Student: The target is the bacterial large ribosomal subunit protein uL18: MRKARKKRPIKSSKDRLRLSIYKSNTNLYAQVIDDEKMITVLGVNSKKHKKGNKVEDARELGKVVAEKAKSAGVSKVVYDRGGKTYKGRIKAFAEAARENGLIF

The starting design is this nanobody: QVQLVESGGGSVQAGGSLRLSCAASGSTGSSLRMGWFRQAPGKEREGVAALYIRLNSKYYADSVKGRFTVSLDNAKNTVYLQMNSLKPEDTALYYCAAAAVPSEYYTYENPKQYWGQGTQVTVSA

The two are predicted to dock like this:
């Protein structure tokens, strides 16, 4: 496999905080981060939001993160997949978040 | 409750190296971020380096990238900041900081921030 080219770091900006996601074998973790201040504004994980399969769990988590972001006054983000391919849980999470109002 | 104690600060000439340590104690089981901030006299505190636990990632301010390395020793519950190729501009009070939540929380907003008291780093020309 070709070594992945080092991509430019995905950073938040004044208009868009960073929605960073980490996929473990059984769970999905996400944080909304202000990189300029190095703070986490909010975070979610899939341990409480199980719907039966991992893709459905990811979709539910996307809904939850969008609702929490709205409550925290965050409408726009940049999606940081941590190098993961846009498919499966990564895609399902993003689509649900967009469907529920998060702009990215 | 998280308690953070920094050590390893001191004076060094430009080009030198220092290693800061931050020993964490108390309830640290749900740390989201462990990191280092610094504040020079007359300036706002700025983030230097962070480990985003649960995201398995690290972040560095542009001004220190390539020179500083943050790492974690889980056995000692200690975060390190290795500072190489030090410049006078790195002179500041360095703070260890943690963002943490109780382990049972599955959603959270504005995690509790915990700060150490700081360790002075002085880099002479």
């Amino acid at each position: 496999m070709r070594k992945a080219r080092k991509k430019r770091p995905i950073k938040s900006s004044k208009d868009r905080l960073r929605l960073s996601i980490y996929k473990s074998n059984t769970n999905l973790y996400a944080q909304v981060i202000d990189d300029e201040k190095m703070i986490t504004v909010l975070g979610v994980n899939s341990k409480k939001h199980k719907k039966g399969n991992k893709v459905e769990d990811a979709r539910e988590l996307g809904k939850v993160v969008a609702e929490k972001a709205k409550s925290a006054g965050v409408s726009k983000v940049v999606y940081d997949r941590g190098g993961k391919t846009y498919k499966g849980r990564i895609k399902a999470f993003a689509e649900a978040a967009r469907e529920n109002g998060l702009i990215f | 409750q998280v308690q953070l104690v920094e050590s390893g600060g001191g004076s060094v000439q430009a080009g030198g190296s220092l290693r800061l340590s931050c020993a964490a104690s108390g309830s640290t089981g749900s740390s989201l971020r462990m990191g280092w901030f610094r504040q020079a006299p007359g300036k706002e505190r700025e983030g230097v380096a962070a480990l985003y636990i649960r995201l398995n990632s690290k972040y560095y301010a542009d001004s220190v990238k390539g020179r500083f390395t943050v790492s974690l020793d889980n056995a000692k519950n200690t975060v390190y900041l290795q500072m190489n190729s030090l410049k006078p501009e790195d002179t500041a009070l360095y703070y260890c900081a943690a963002a943490a939540v109780p382990s049972e929380y599955y959603t959270y907003e504005n995690p509790k921030q915990y700060w150490g008291q700081g360790t002075q780093v002085t880099v002479s020309a």

How does it sit?

Tutor: Every structure and outcome here is computed, not measured, and numbering is sequential along each chain rather than by an antibody scheme. The binder's CDR2 lies across the target's strands, with Tyr52 on target Ile33, Arg54 on Tyr29, Asn56 on Tyr22, and Leu55 on Ser20, Ile21 and Gln31. In CDR3, Tyr106, Tyr108 and Asn110 pair backbone to backbone with target Asn45, Gly43 and Val41. Target Met38 meets the binder's Arg33, Phe37 and Tyr59.

Student: What does the replacement L55N do?

Tutor: It ranks lower than the parent, the best design so far. Leucine rests on target Ser20, Ile21 and Gln31, whereas asparagine offers just a hydrogen bond to Ser20. That polar contact probably cannot repay the lost packing.

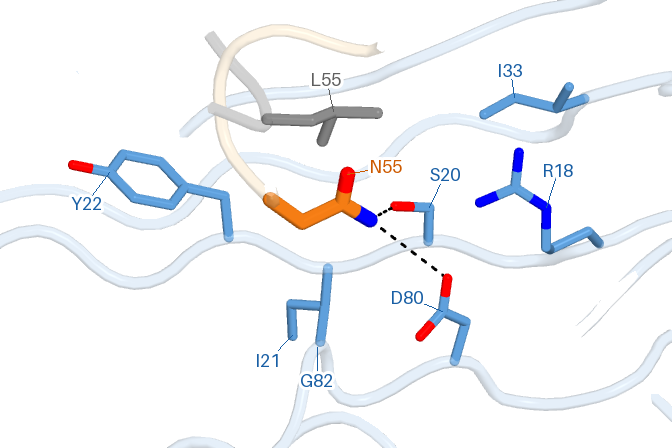
L55N near target Ser20, Ile21 and Tyr22, with the old side chain gray, the new one orange and target residues blue. Only one of the repeated predictions is pictured each time, with dashes for its possible hydrogen bonds; the text goes by what most predictions agree on, which may be fewer bonds.

Student: And L55F?

Tutor: Predicted binding is weaker, and the model finds no reliable placement for this variant. Phenylalanine is hydrophobic too, but its rigid ring may not fit where leucine does.

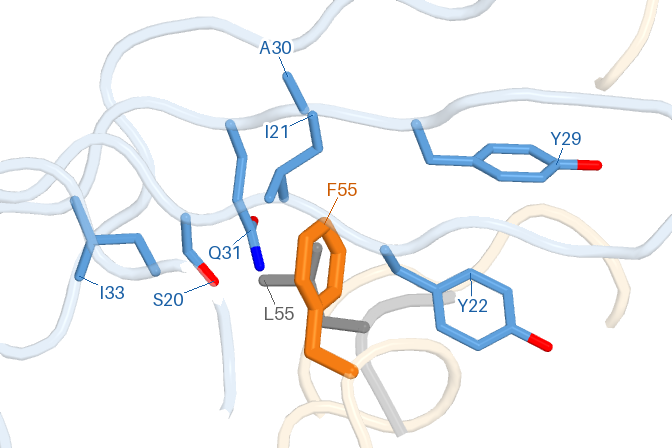
L55F beside target Ser20, Ile21, Tyr22 and Gln31.

Student: What about I53V?

Tutor: It is predicted to be harmless, with no gain either, so the parent stays. Neither side chain keeps steady contact with the target, which may be why trimming it matters little.

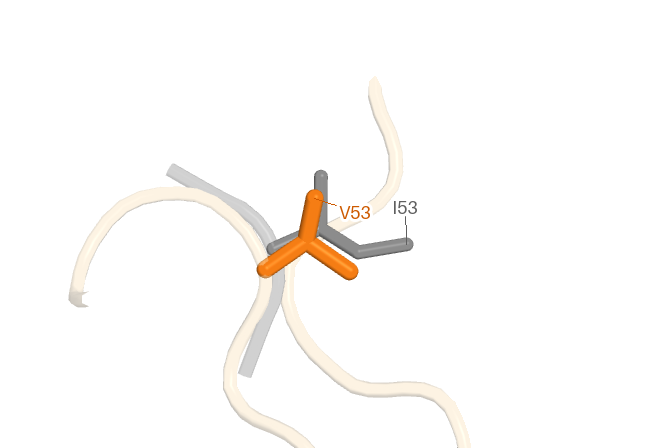
I53V, with no target residue near enough to draw.

Student: How does Y59D fare?

Tutor: It ranks higher and becomes the parent. Tyrosine lies against target Lys11, Asp35 and Met38, while aspartate forms salt bridges with Lys11 and Arg18. These seem to outweigh having target Asp35 nearby and losing the bridge from binder Asp62 to target Lys11.

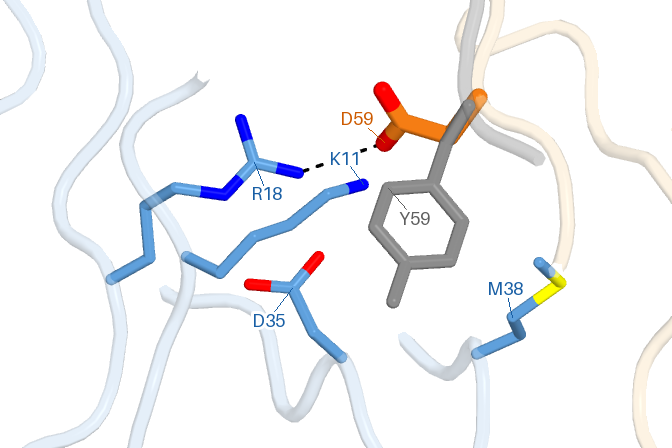
Y59D among target Lys11, Arg18, Asp35 and Met38.

Student: What about N56I with Y106M?

Tutor: The pair is predicted to be harmful. Isoleucine touches target Tyr22, as asparagine does. Methionine keeps the backbone pairing with target Asn45 but trades tyrosine's packing on Asn45 and Lys47 for His49, Leu61 and Val64, and another hydrogen bond to Asn45 goes. Either replacement could be responsible.

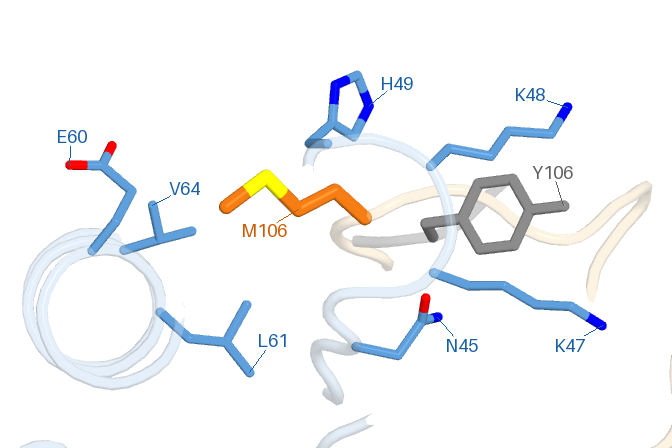
Y106M with target Asn45, Lys47, His49, Leu61 and Val64.

Student: And L32M, in CDR1?

Tutor: It ranks far lower. Leucine only grazes target Gln31, while methionine presses against Gln31 and Gly43. However, binder Asn110 loses its backbone bond to target Val41, and Leu55 leaves target Tyr22. The longer side chain may push neighboring contacts out of place.

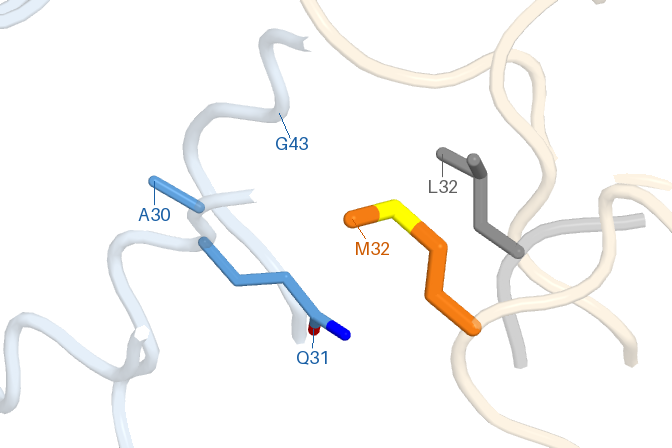
L32M near target Ala30, Gln31 and Gly43.

Student: What happens with Y108D?

Tutor: The ranking is about level, so the parent stays. Tyrosine lies on target Leu42 and Gly43 and pairs with the Gly43 backbone. With aspartate the binder shifts, and this residue instead bonds to the backbone of target Asn45 and to His49. The new arrangement apparently makes up for the old.

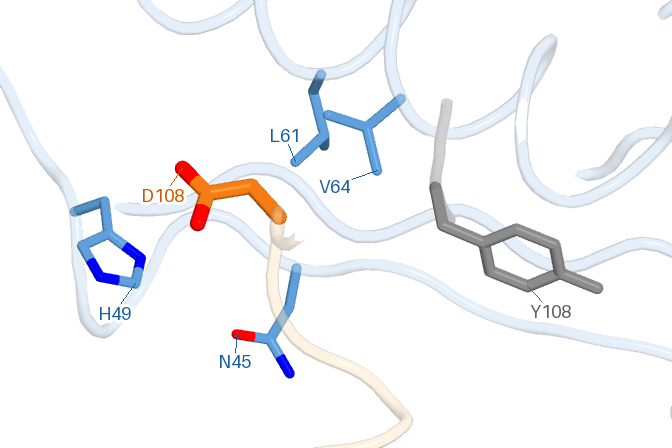
Y108D with target Asn45 and His49, the old binder laid onto the new pose.

Student: And Y52D with Y108R?

Tutor: Predicted binding is weaker. Position 52 swaps packing on target Ile33 for a hydrogen bond to Gln31. Arginine gives up tyrosine's hold on target Leu42 and Gly43 and merely brushes Lys68. Binder Leu55 also leaves target Ser20 and Ile21. Lost packing is a plausible cause, though the two replacements cannot be separated.

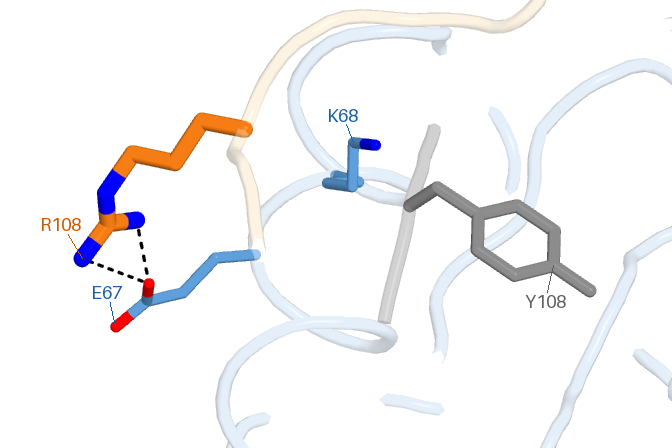
Y108R near target Glu67 and Lys68, the old binder laid onto the new pose.

Student: What do L55M and D59V do together?

Tutor: They leave the ranking essentially unchanged and are not carried forward. Flexible methionine retains leucine's contacts and also reaches target Tyr29. Valine gives up the salt bridges but sits against target Asp35 and Met38, while binder Ser57 gains a hydrogen bond to target Arg18. Gains and losses may cancel.

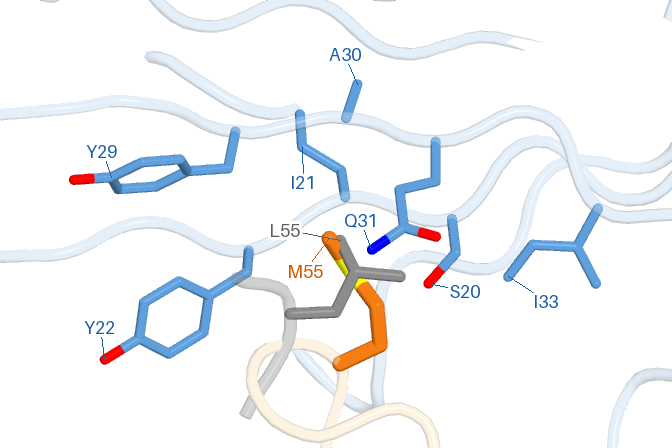
L55M among target Ser20, Ile21, Tyr22, Tyr29 and Gln31.

Student: How about Y108F with Q113I?

Tutor: This variant ranks far lower, with no dependable binding arrangement. In the parent, Tyr108 lies on target Leu42 and Gly43, and Gln113 hardly reaches target Ile39. Both replacements remove polar groups, but those contacts do not explain so large a drop.

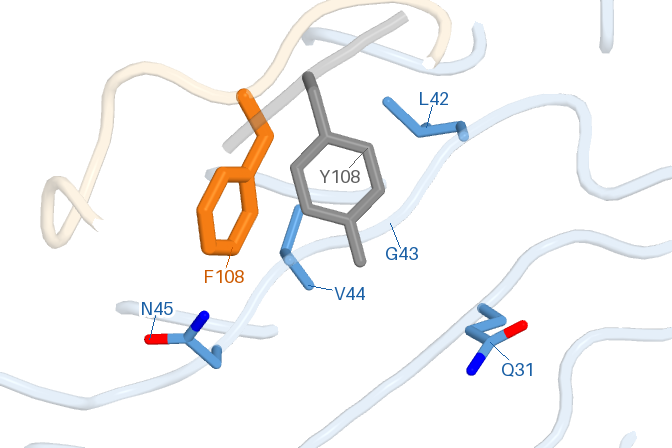
Y108F near target Leu42, Gly43 and Val44.

Student: And A50I with Y106I?

Tutor: Predicted binding is much weaker, and the model cannot place the binder with confidence. The parent's Ala50 skims target Met38, and its Tyr106 engages target Asn45 and Lys47. Branched isoleucine might crowd the first site or disturb backbone pairing at the second.

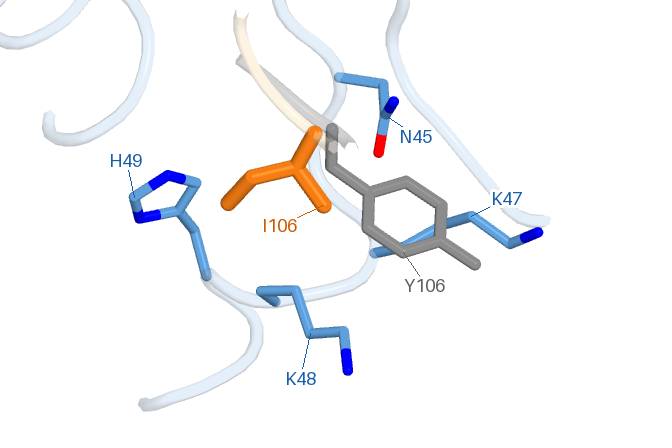
Y106I beside target Asn45, Lys47 and Lys48.

Student: What about R33M with Y105D?

Tutor: This pair ranks far higher, and both replacements enter the parent. Arginine's hydrogen bond to the backbone of target Met38 gives way to methionine's faint contact with Met38 and Thr40. Position 105 goes from grazing target Asn45 to grazing Lys48. Binder Leu32 gains a backbone hydrogen bond to target Gln31 and packing on Thr40, and Thr107 takes over the pairing with target Asn45, although Asp59 loses target Arg18. The direct contacts explain little. Both replacements lower the binder's net charge, which may suit this lysine-rich target, but neither can be credited alone.

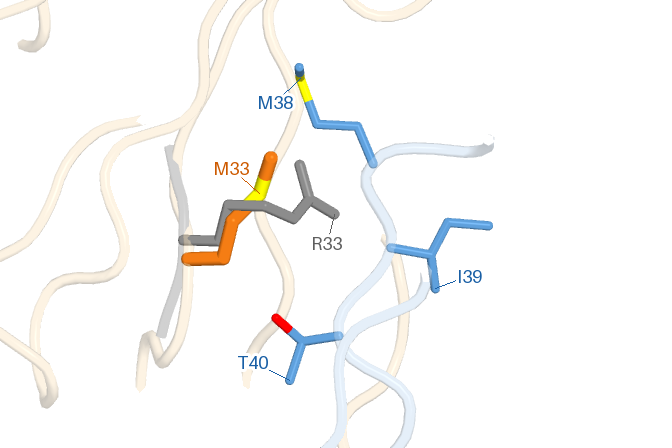
R33M near target Met38, Ile39 and Thr40.

Student: What does Y52N do?

Tutor: It is predicted to be very harmful, leaving no trustworthy pose. Tyrosine's ring covers target Ile33, something a short polar side chain is ill suited to do. That also fits the decline in the variant containing Y52D.

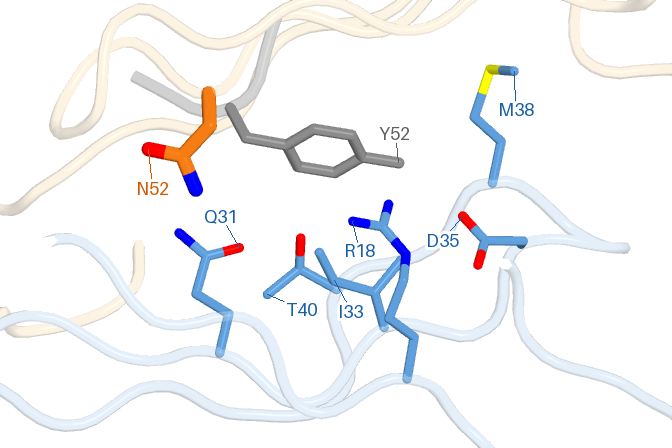
Y52N near target Gln31, Ile33 and Met38, the variant laid onto the earlier design's pose.

Student: And R54S with N56R?

Tutor: Predicted binding is stronger, and this variant becomes the parent. Serine keeps arginine's contact with target Tyr29 and adds a hydrogen bond to Gln31. Arg56 lies against target Tyr22, like the asparagine it replaces, but also hydrogen bonds to it. Meanwhile, binder Thr107 leaves target Asn45 and His49 for Val44 and Lys68. The added bonds plausibly help, though each replacement's share is unknown.

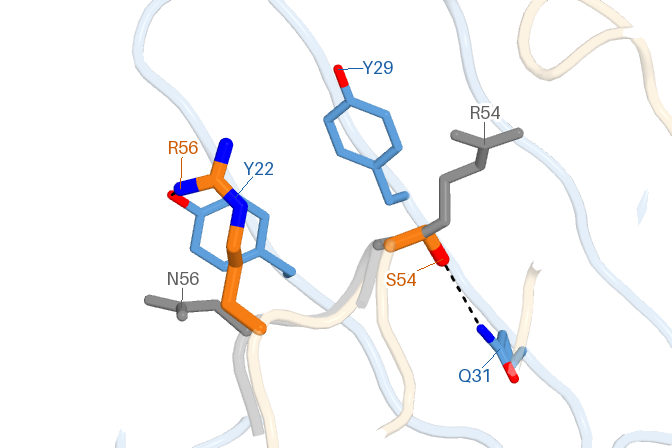
R54S and N56R with target Tyr22, Tyr29 and Gln31.

Student: How does D59K fare?

Tutor: It ranks lower. The salt bridge to target Lys11 disappears, and although lysine hydrogen bonds to the backbone of target Ile10, it brings a positive charge close to Arg18. This basic patch appears to disfavor another cation.

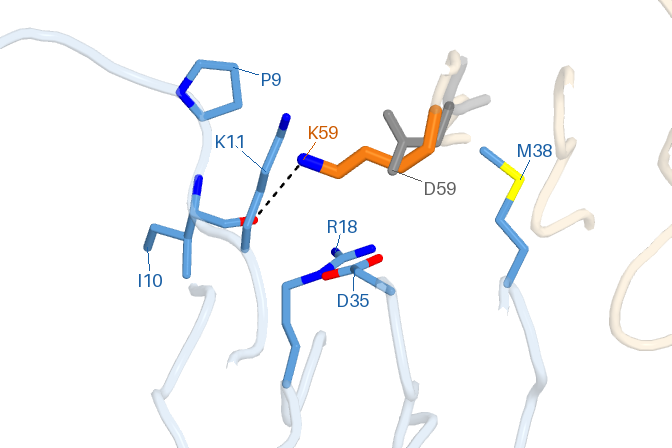
D59K among target Ile10, Lys11, Arg18 and Asp35.

Student: And E109A?

Tutor: Predicted binding is far weaker. Glutamate only brushes target Val41, Leu42, Lys68 and Ser71. Alanine makes no lasting contact, and binder Thr107 comes off target Val44. Such light contacts hardly account for the drop, but the negative charge may attract target Lys68 or help shape CDR3.

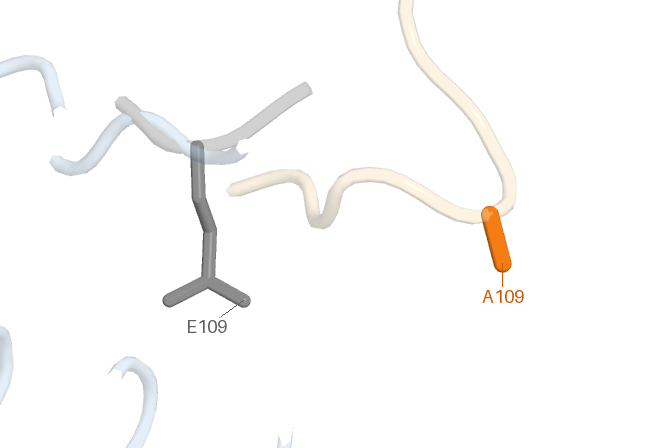
E109A, the old binder laid onto the new pose, with no target residue near enough to draw.

Student: Which design is best overall?

Tutor: The one carrying R33M, R54S, N56R, Y59D and Y105D, which ranks far higher than the start and has a confidently predicted interface: QVQLVESGGGSVQAGGSLRLSCAASGSTGSSLMMGWFRQAPGKEREGVAALYISLRSKDYADSVKGRFTVSLDNAKNTVYLQMNSLKPEDTALYYCAAAAVPSEDYTYENPKQYWGQGTQVTVSA

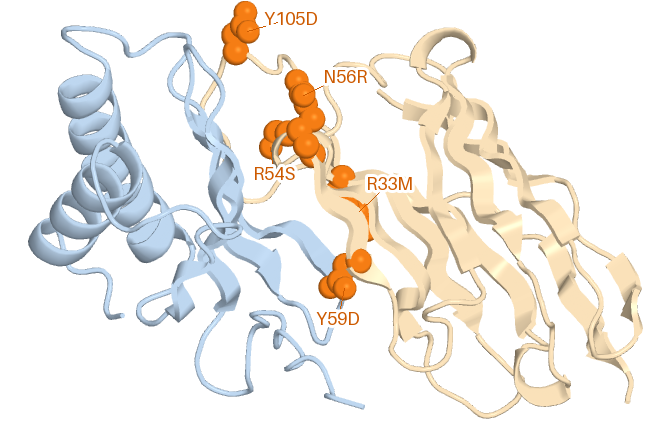
The final complex, target pale blue and binder pale orange, with side chains that differ from the start as orange spheres.

Student: So what does this target want from a binder?

Tutor: The predictions favor a CDR2 that fits closely over its strands. That means Tyr52 on target Ile33, and leucine at 55 over target Ser20, Ile21, Tyr22, Ala30 and Gln31, with methionine tolerated there in a paired replacement. Ser54 and Arg56 together add hydrogen bonds to target Gln31 and Tyr22. CDR3 holds the target's Gly43 and Val41 through the backbones of Tyr108 and Asn110, while Phe37 and Ala50 cover target Met38.

They also favor well-placed negative charge: Asp59 by target Lys11, Glu109 retained, and Asp105 by target Lys48, introduced together with Met33. They disfavor short polar side chains at 52, asparagine or phenylalanine at 55, methionine at 32, lysine at 59 and alanine at 109, even where the replacement adds a contact of its own.